Engineer: The target is an NlpC/P60 domain-containing protein from Coriobacteriales: MLAERGLLMQAPDGTRRNRNRSHQHFEHTRDAQQTNVIEAEPLTIYHQQAWRAVDPERKPQALMDASARQRDLVALAHATPAAEADQCAAWVERVFLRMGLGVVTGDASALYHAWCQSSDTRCLRVGMIVAVPAHPYGAGGRSWGHVGLYLGDSRVRHCTDGRLVDAPFELWASVYGVMAEPRWGWLGGIALGS

The starting nanobody, numbered sequentially like the target: QVQLVESGGGLVQAGGSLRLSCAASGRTFSKYSMGWFRQAPGKEREFVAAISSIYGITYYADSVKGRFTISRDNAKNTVYLQMNSLKPEDTAVYYCAAKERFTGLGNAEYYDYWGQGTQVTVSS

Predicted complex (target, then binder):
């Protein structure tokens, strides 16, 4: 009956801005029909590929050249516990708060529209958020989007399903970017480095 | 450049199955994301399914989830659409399309190459 019913649409959270016609006017109907293959396939591939694609022998050159604040952000991203399921933005915002950089609020779609100005990978920097405004997974993804932190050298750390996961940037972008192009930028407009 | 030729369309009764193929000619098929779109008479072209160029990530329109499966075989330069539990509402010309980017797979405006289409007719 409802195992994969997904979460209800949350009450009116910033959805005002999410009424873009980005796509699915039919949000959600989490029908219980079967073969849930669609929901499992992308996430299953993502979990399998994320582990293999993160090469522990490849040291992040970007961290060696990063500013002290960028390194501190990465350290806090590793030290900040996962948020609950469906709270990817809250985890990112908590990392930022623990850095002493202030309070930024919003779901991932709001953060995307407010702070993510670039889709050019040459502009991607350690400590930027990477986000999509919508994706098809779970009950809230079409409305709230998804967000993670770029840790350098093609690594994205994000909270998904109540767990912290590191993934290669291209894998993350392929999985979450199926509906809309991912973008990145400095959360709160606060550049941590060049 | 890539050229795309669809095949496998035809007449089928509701509840039946059909498998569409799209053969690609030209270079570097594996770098393209591939999509299936359909258009019924008098309606706008609509997204059906896509498979990305990297990692094989699939994305489906809600109206076909659970009934249709997209797949690709890079060695044969071919993308497939397996259509099960067909309904009269699935009647349309089905088009194969290709693009070099791996995001935004449901937006027809982002596809650069299109096949000529194959007719699928589902009778009640």
């Amino acid at each position: 009956m409802l195992a994969e019913r997904g979460l209800l649409m949350q009450a009116p959270d910033g959805t005002r801005r999410n009424r873009n016609r980005s796509h699915q006017h039919f949000e959600h109907t989490r029908d219980a029909q079967q073969t849930n293959v669609i929901e499992a396939e992308p996430l299953t591939i993502y979990h399998q590929q994320a582990w293999r694609a993160v090469d522990p022998e490849r040291k992040p050159q970007a961290l060696m050249d990063a500013s002290a604040r960028q390194r501190d952000l990465v350290a806090l991203a590793h030290a900040t516990p996962a948020a609950e399921a469906d709270q990817c933005a809250a985890w990112v915002e908590r990392v930022f708060l623990r850095m002493g950089l202030g309070v930024v609020t919003g779901d991932a779609s709001a953060l995307y529209h407010a702070w993510c100005q670039s889709s050019d990978t040459r502009c991607l920097r350690v400590g930027m958020i990477v986000a999509v405004p919508a994706h098809p997974y779970g009950a809230g993804g079409r409305s709230w989007g998804h967000v993670g932190l770029y840790l350098g050298d093609s690594r994205v750390r994000h909270c998904t399903d109540g767990r912290l996961v590191d993934a290669p940037f291209e894998l993350w972008a392929s999985v979450y970017g199926v509906m809309a192009e991912p973008r990145w930028g400095w959360l709160g407009g606060i550049a941590l480095g060049s | 450049q890539v050229q795309l030729v669809e095949s496998g369309g035809g007449l089928v009764q509701a509840g039946g199955s059909l498998r569409l193929s799209c053969a690609a000619s030209g270079r570097t098929f594996s770098k393209y994301s591939m999509g299936w779109f359909r258009q019924a008479p008098g309606k706008e072209r609509e997204f059906v399914a896509a498979i990305s160029s990297i990692y094989g990530i699939t994305y489906y329109a809600d109206s076909v989830k659970g009934r249709f499966t997209i797949s690709r075989d890079n060695a044969k330069n071919t993308v497939y659409l397996q259509m099960n539990s067909l309904k009269p509402e699935d009647t349309a010309v089905y088009y194969c399309a290709a693009k070099e980017r791996f995001t935004g797979l449901g937006n027809a405006e982002y596809y650069d190459y299109w096949g000529q289409g194959t007719q699928v007719t589902v009778s009640s």

Analyst: All structures and binding effects here are computational predictions, with no experimental measurements behind them.

Engineer: What does Tyr55→Lys/Gly106→Lys do to the nanobody?

Analyst: The modelled interface deteriorates sharply. Tyr55, in CDR2, rests against target Gln49, Glu170 and Leu171, while Gly106, in CDR3, only grazes target Val178. The double mutant cannot be placed reliably. Losing the ring beside a leucine may be costly, though either lysine could be responsible.

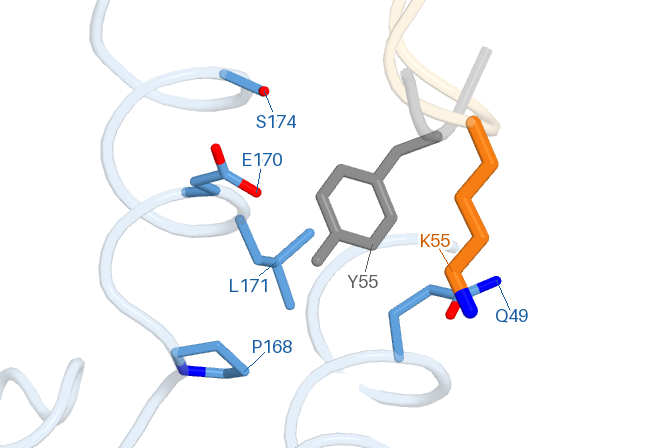
Tyr55→Lys, overlaid on the parent pose near target Gln49, Glu170 and Leu171, with the old side chain gray, the new one orange and target residues blue. These views use one predicted model apiece and draw its polar contacts as dashes; some don't hold up in repeat predictions, and the text doesn't count them.

Engineer: How about Ile57→Glu/Arg101→Pro/Phe102→Tyr?

Analyst: The modelled interface deteriorates badly, leaving no trustworthy pose. In the parent sequence, CDR2's Ile57 touches target Ile45, Ser174 and Val175. In CDR3, Arg101 forms a salt bridge with target Glu181, and Phe102 covers target Ala173 and Ser174. Putting charge on a greasy patch and removing the salt bridge are both plausible causes.

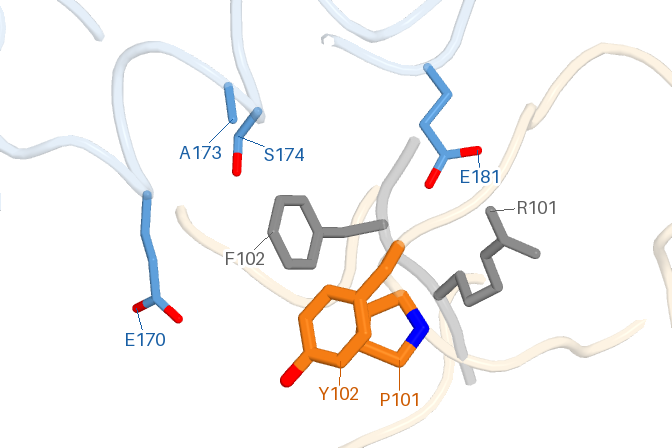
Phe102→Tyr and Arg101→Pro, overlaid on the parent pose near target Ala173, Ser174 and Glu181.

Engineer: And Gly56→Glu/Tyr59→Glu, both in CDR2?

Analyst: There is a large deterioration in the modelled interface. Gly56 has no lasting contact, but Tyr59 lies on target Pro136, Val178 and Met179. That nonpolar cluster would poorly compensate a carboxylate for lost water, which may explain why no dependable pose emerges.

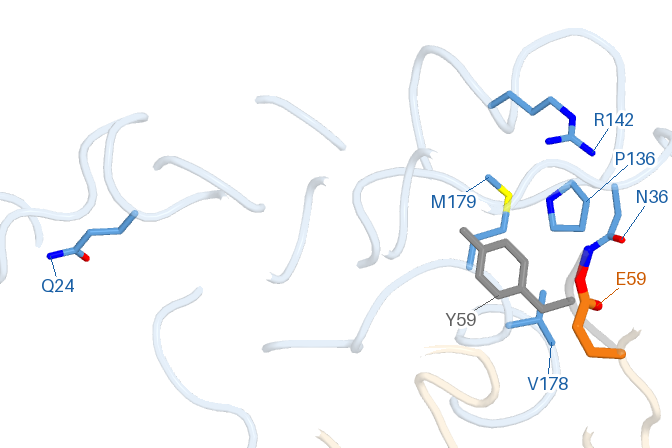
Tyr59→Glu beside target Pro136, Val178 and Met179.

Engineer: What happens with Tyr59→Thr/Leu105→Tyr?

Analyst: The modelled interface deteriorates steeply, and the nanobody's placement becomes uncertain. Threonine may be too short to cover the cluster under Tyr59. Leu105, in CDR3, makes a backbone-to-backbone hydrogen bond with target Val178. Tyrosine retains those backbone atoms, but its bulk could displace them.

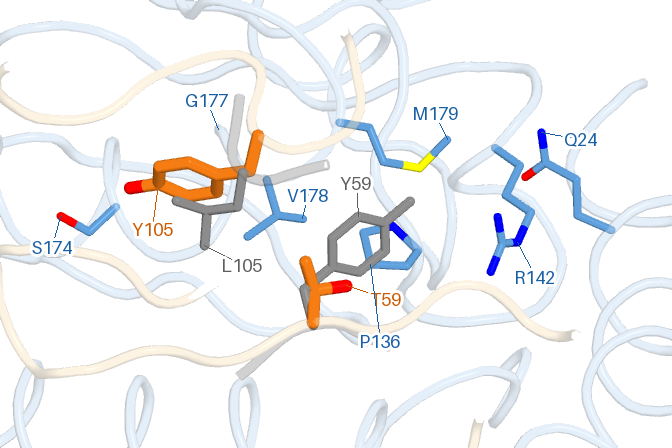
Tyr59→Thr and Leu105→Tyr near target Pro136, Val178 and Met179.

Engineer: What about Ile54→Lys/Gly56→Asn, in CDR2?

Analyst: The modelled interface improves, and this becomes the parent sequence. Ile54 lay against target Glu170 and Ser174. In a shifted pose, Lys54 still leans on Glu170 and adds a salt bridge to it. Asn56, like the glycine, has no stable target contact. The charge pairing is the likelier explanation, although the mutations are not separated.

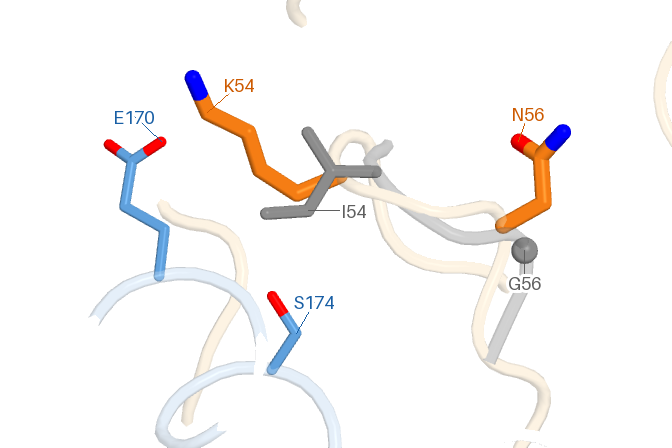
Ile54→Lys and Gly56→Asn with target Glu170 and Ser174.

Engineer: From there, what does Ser33→Asn/Tyr55→Ala/Phe102→Lys give?

Analyst: The modelled interface deteriorates greatly, with no credible pose. Ser33, in CDR1, has no regular target partner. Tyr55 now contacts target Glu170 and Leu171, and Phe102 contacts target Glu170, Ala173 and Ser174. Removing both rings probably strips much of the packing from that helix.

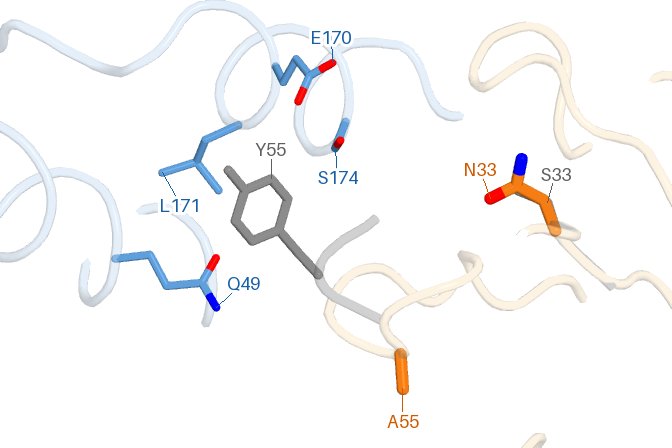
Tyr55→Ala and Ser33→Asn, overlaid on the parent pose near target Glu170 and Leu171.

Engineer: And Phe102→Gly/Leu105→Ile?

Analyst: A severe deterioration of the modelled interface follows, and the pose is unresolved. Glycine leaves no side chain to cover the helix and makes CDR3 more flexible. Leu105 both rests on target Val178 and bonds to its backbone, an arrangement that isoleucine's branching near the main chain might disturb.

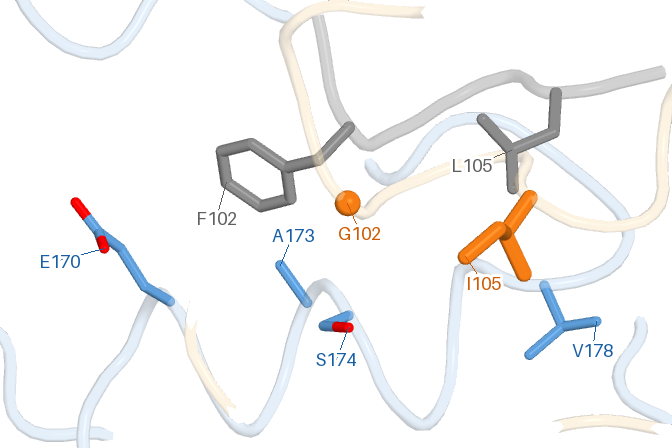
Phe102→Gly and Leu105→Ile near target Ala173, Ser174 and Val178.

Engineer: How does Lys54→Tyr/Ile57→Thr/Phe102→Val fare?

Analyst: The modelled interface deteriorates heavily. Tyrosine cannot reproduce the salt bridge from Lys54 to target Glu170. Threonine offers less nonpolar surface where Ile57 now meets target Pro42, Ser174 and Val178, and valine lacks Phe102's reach. With no reliable pose, these possible costs cannot be weighed.

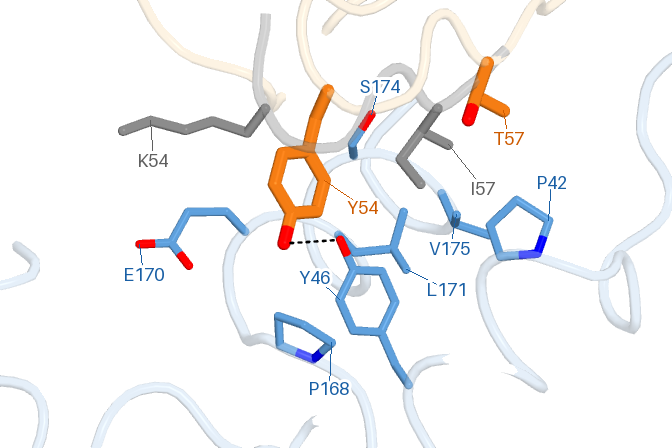
Lys54→Tyr and Ile57→Thr near target Pro42, Glu170 and Ser174.

Engineer: What comes of Lys54→Arg/Phe102→Lys?

Analyst: The modelled interface deteriorates. The pose shifts, Arg54 holds no steady contact, and Lys102 takes over the salt bridge to target Glu170. Phe102's packing against target Ala173 and Ser174 is gone, so relocating the charge pair apparently does not make up for the ring.

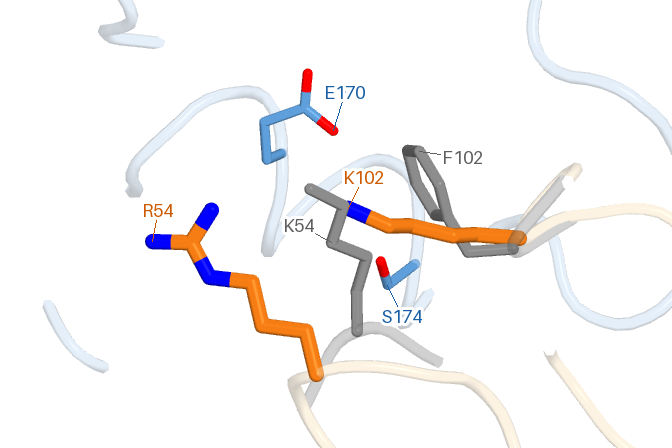
Phe102→Lys and Lys54→Arg near target Glu170 and Ser174, with the old binder overlaid on the new pose.

Engineer: And Ile57→Gln/Thr58→Gln/Phe102→His?

Analyst: Here the modelled interface deteriorates drastically, and no convincing placement is found. Thr58, in CDR2, only brushes target Pro42, so the other mutations are stronger suspects. Both put more polar side chains where Ile57 and Phe102 supply hydrophobic contact around target Ser174.

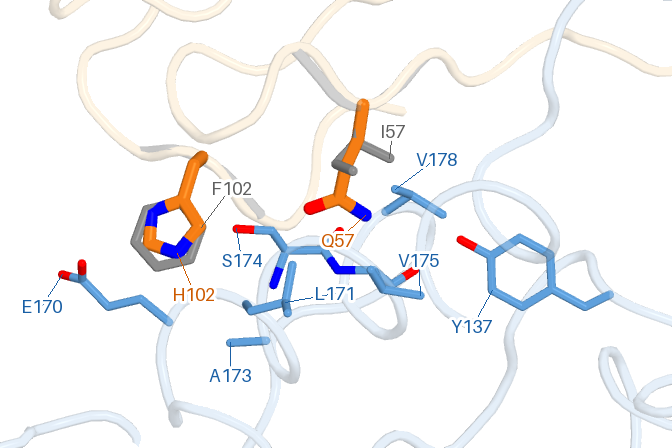
Ile57→Gln and Phe102→His, overlaid on the parent pose near target Ala173, Ser174 and Val178.

Engineer: What is the effect of Tyr55→Phe/Tyr59→Leu/Phe102→Tyr?

Analyst: The modelled interface improves, so all three join the parent sequence. As the pose shifts, Phe55 keeps target Glu170 and Leu171 and gains Ser174. Leu59 covers the same target Pro136, Val178 and Met179 as tyrosine did. Tyr102 keeps target Ala173 and Ser174 but leaves Glu170. Each retains a sizeable nonpolar surface, perhaps with a better fit, but none can be credited individually.

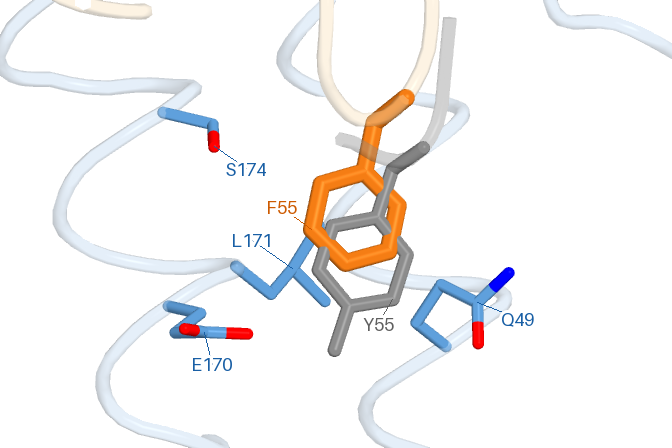
Tyr55→Phe beside target Glu170, Leu171 and Ser174.

Engineer: How about Asn56→Gly/Leu59→Tyr/Arg101→Pro?

Analyst: The modelled interface deteriorates, and the nanobody adopts a different pose. Position 56 remains without a steady contact, and Tyr59 meets the same residues as Leu59. The clearest loss is Arg101's salt bridge to target Glu181, which proline replaces with no lasting contact, though the two reversions may contribute.

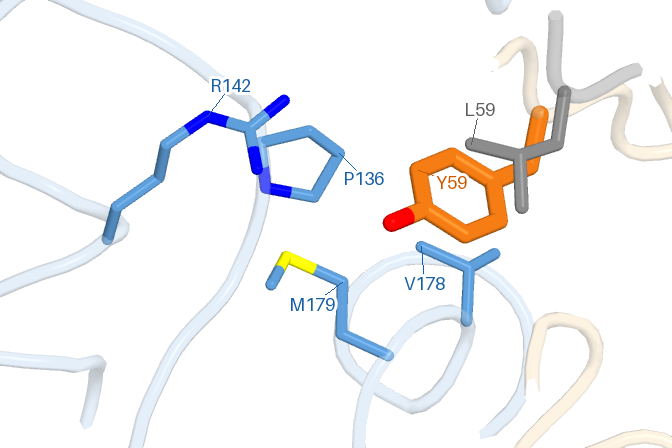
Leu59→Tyr against target Pro136, Val178 and Met179.

Engineer: And Ile57→Arg/Leu59→Arg/Tyr102→His?

Analyst: The deterioration of the modelled interface is large, and the pose is indeterminate. Ile57 currently sits on target Ser174, Val175 and Val178, next to Leu59's cluster. Two arginines would crowd this mostly nonpolar surface with charge, near the target's own Arg142. Histidine also offers a smaller ring than Tyr102.

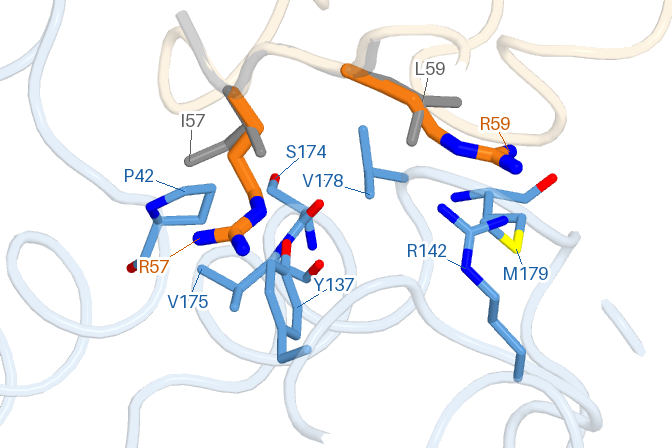
Ile57→Arg and Leu59→Arg, overlaid on the parent pose near target Arg142, Val175 and Val178.

Engineer: What does Phe55→Asn/Asn56→Ala/Thr103→Tyr do?

Analyst: The modelled interface deteriorates markedly, with no reliable docking. Asparagine removes Phe55's ring from target Leu171, while Asn56 has no firm contact to lose. Thr103, in CDR3, nestles against target Gly177 and Pro182 and hydrogen-bonds to target Glu181, a setting where tyrosine may be too big.

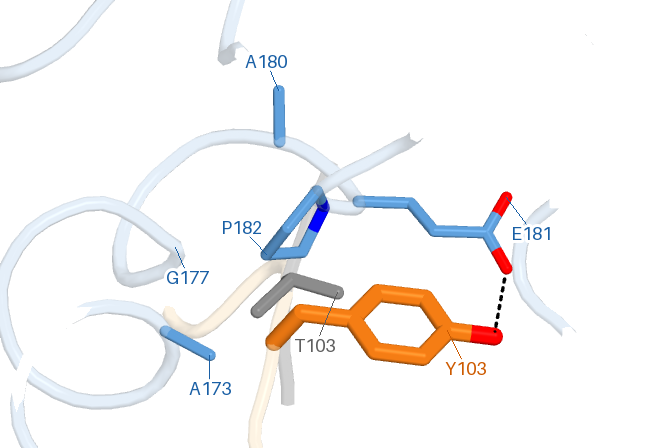
Thr103→Tyr near target Gly177, Glu181 and Pro182.

Engineer: What about Thr103→Glu/Leu105→Trp/Gly106→Val?

Analyst: The modelled interface deteriorates sharply, and no pose can be trusted. Glu103 would bring like charge toward target Glu181. Tryptophan adds bulk where Leu105 bonds to target Val178, as does valine where Gly106 skims target Val178 and Met179. Repulsion or crowding could each dislodge CDR3.

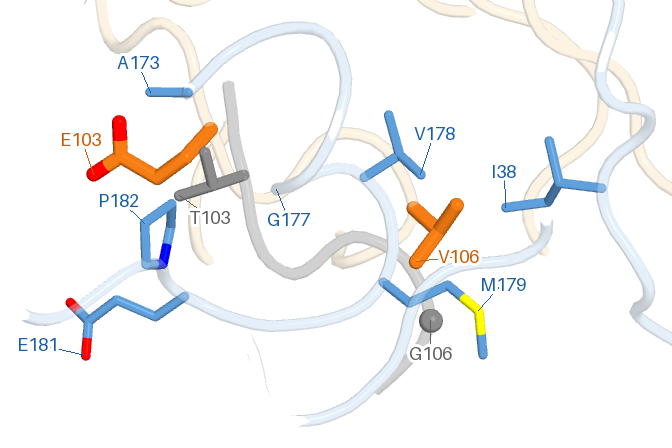
Thr103→Glu and Gly106→Val near target Val178, Met179 and Glu181.

Engineer: And Phe55→Leu/Tyr102→Ile?

Analyst: The modelled interface deteriorates greatly. In a shifted pose, Leu55 makes only glancing contacts, including with target Leu171 and Ser174, and Ile102 keeps Ser174 but loses target Ala173. Elsewhere, Ile57 leaves Ser174, Leu59 leaves target Val178, and the nanobody's framework Asp62 loses its salt bridge to target Arg142. Hydrophobicity alone seems insufficient, and at least one ring's shape probably matters.

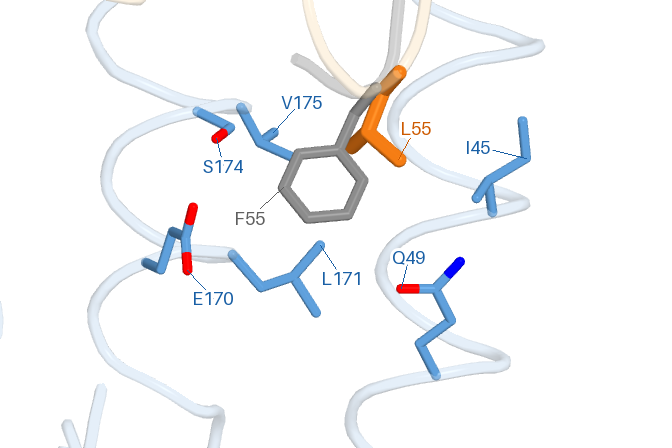
Phe55→Leu near target Glu170, Leu171 and Ser174.

Engineer: How does Ile57→Arg/Tyr102→Asp/Gly104→His turn out?

Analyst: The modelled interface deteriorates badly. The pose moves, and although Arg57 keeps isoleucine's contacts and adds target Ile45, Asp102 merely grazes target Gly177 and Val178. His104 touches target Ala180 but lacks Gly104's backbone hydrogen bond to Gly177. Thr103 trades Gly177 and Pro182 for packing on target Glu181, and Lys54 stops leaning on target Glu170. CDR3 appears to have slipped from its seat.

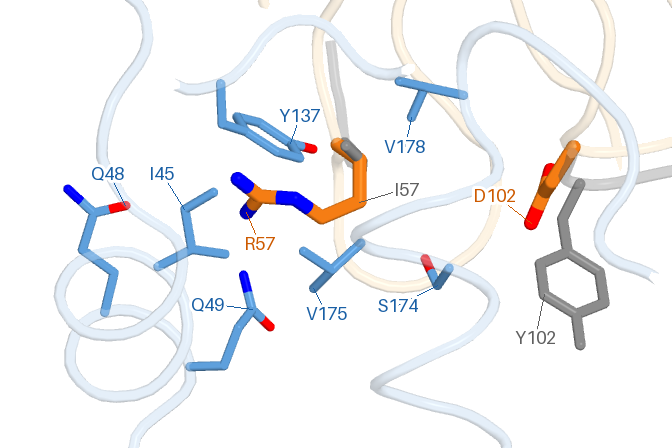
Ile57→Arg and Tyr102→Asp near target Ile45, Ser174, Val175 and Val178.

Engineer: And Leu59→Glu/Gly104→Asp?

Analyst: The modelled interface suffers a large deterioration, leaving the placement uncertain. Glutamate again faces the nonpolar target Pro136, Val178 and Met179. Aspartate adds bulk and charge where Gly104 approaches the backbone of target Gly177, so it may prevent that hydrogen bond.

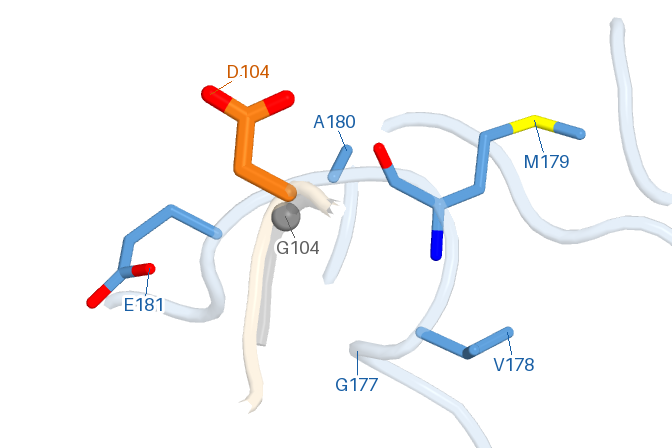
Gly104→Asp, overlaid on the parent pose near target Gly177, Val178 and Glu181.

Engineer: Which design is best overall?

Analyst: The one carrying Ile54→Lys/Tyr55→Phe/Gly56→Asn/Tyr59→Leu/Phe102→Tyr. Its modelled interface is greatly improved over the start, though predicted with only moderate confidence.

Its sequence is: QVQLVESGGGLVQAGGSLRLSCAASGRTFSKYSMGWFRQAPGKEREFVAAISSKFNITLYADSVKGRFTISRDNAKNTVYLQMNSLKPEDTAVYYCAAKERYTGLGNAEYYDYWGQGTQVTVSS

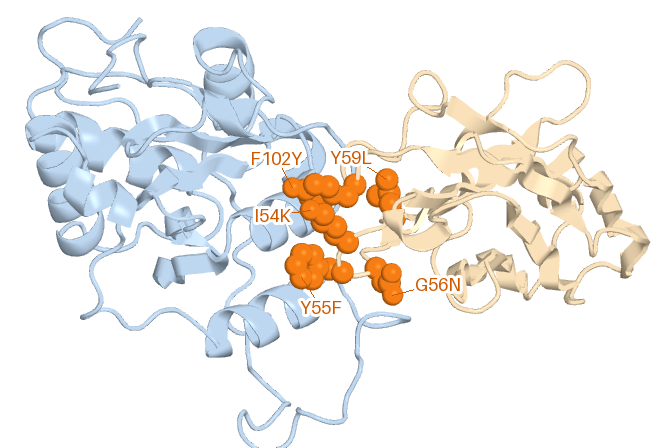
The whole final complex, with the target pale blue, the binder pale orange and side chains that differ from the start as orange spheres.

Engineer: So what does this target want from a binder?

Analyst: The predictions favor nonpolar packing along target Glu170 to Met179, flanked by charge pairs. On the nanobody, that means aromatic rings at 55, against target Leu171, and at 102, against target Ala173 and Ser174. It also means Ile57 on target Val175 and Val178, and Leu59 on target Pro136, Val178 and Met179. Lys54, Arg101 and Asp62 pair with target Glu170, Glu181 and Arg142, respectively, although the nanobody's framework Lys65 sits near the like-charged Arg142.

In CDR3, they favor a compact Thr103 hydrogen-bonded to target Glu181, with Gly104 and Leu105 pairing their backbones with target Gly177 and Val178. They disfavor losing the rings, adding charge or polarity at 57 and 59, and enlarging positions 103 to 106. Since every trial combines mutations, each single-position preference remains an inference.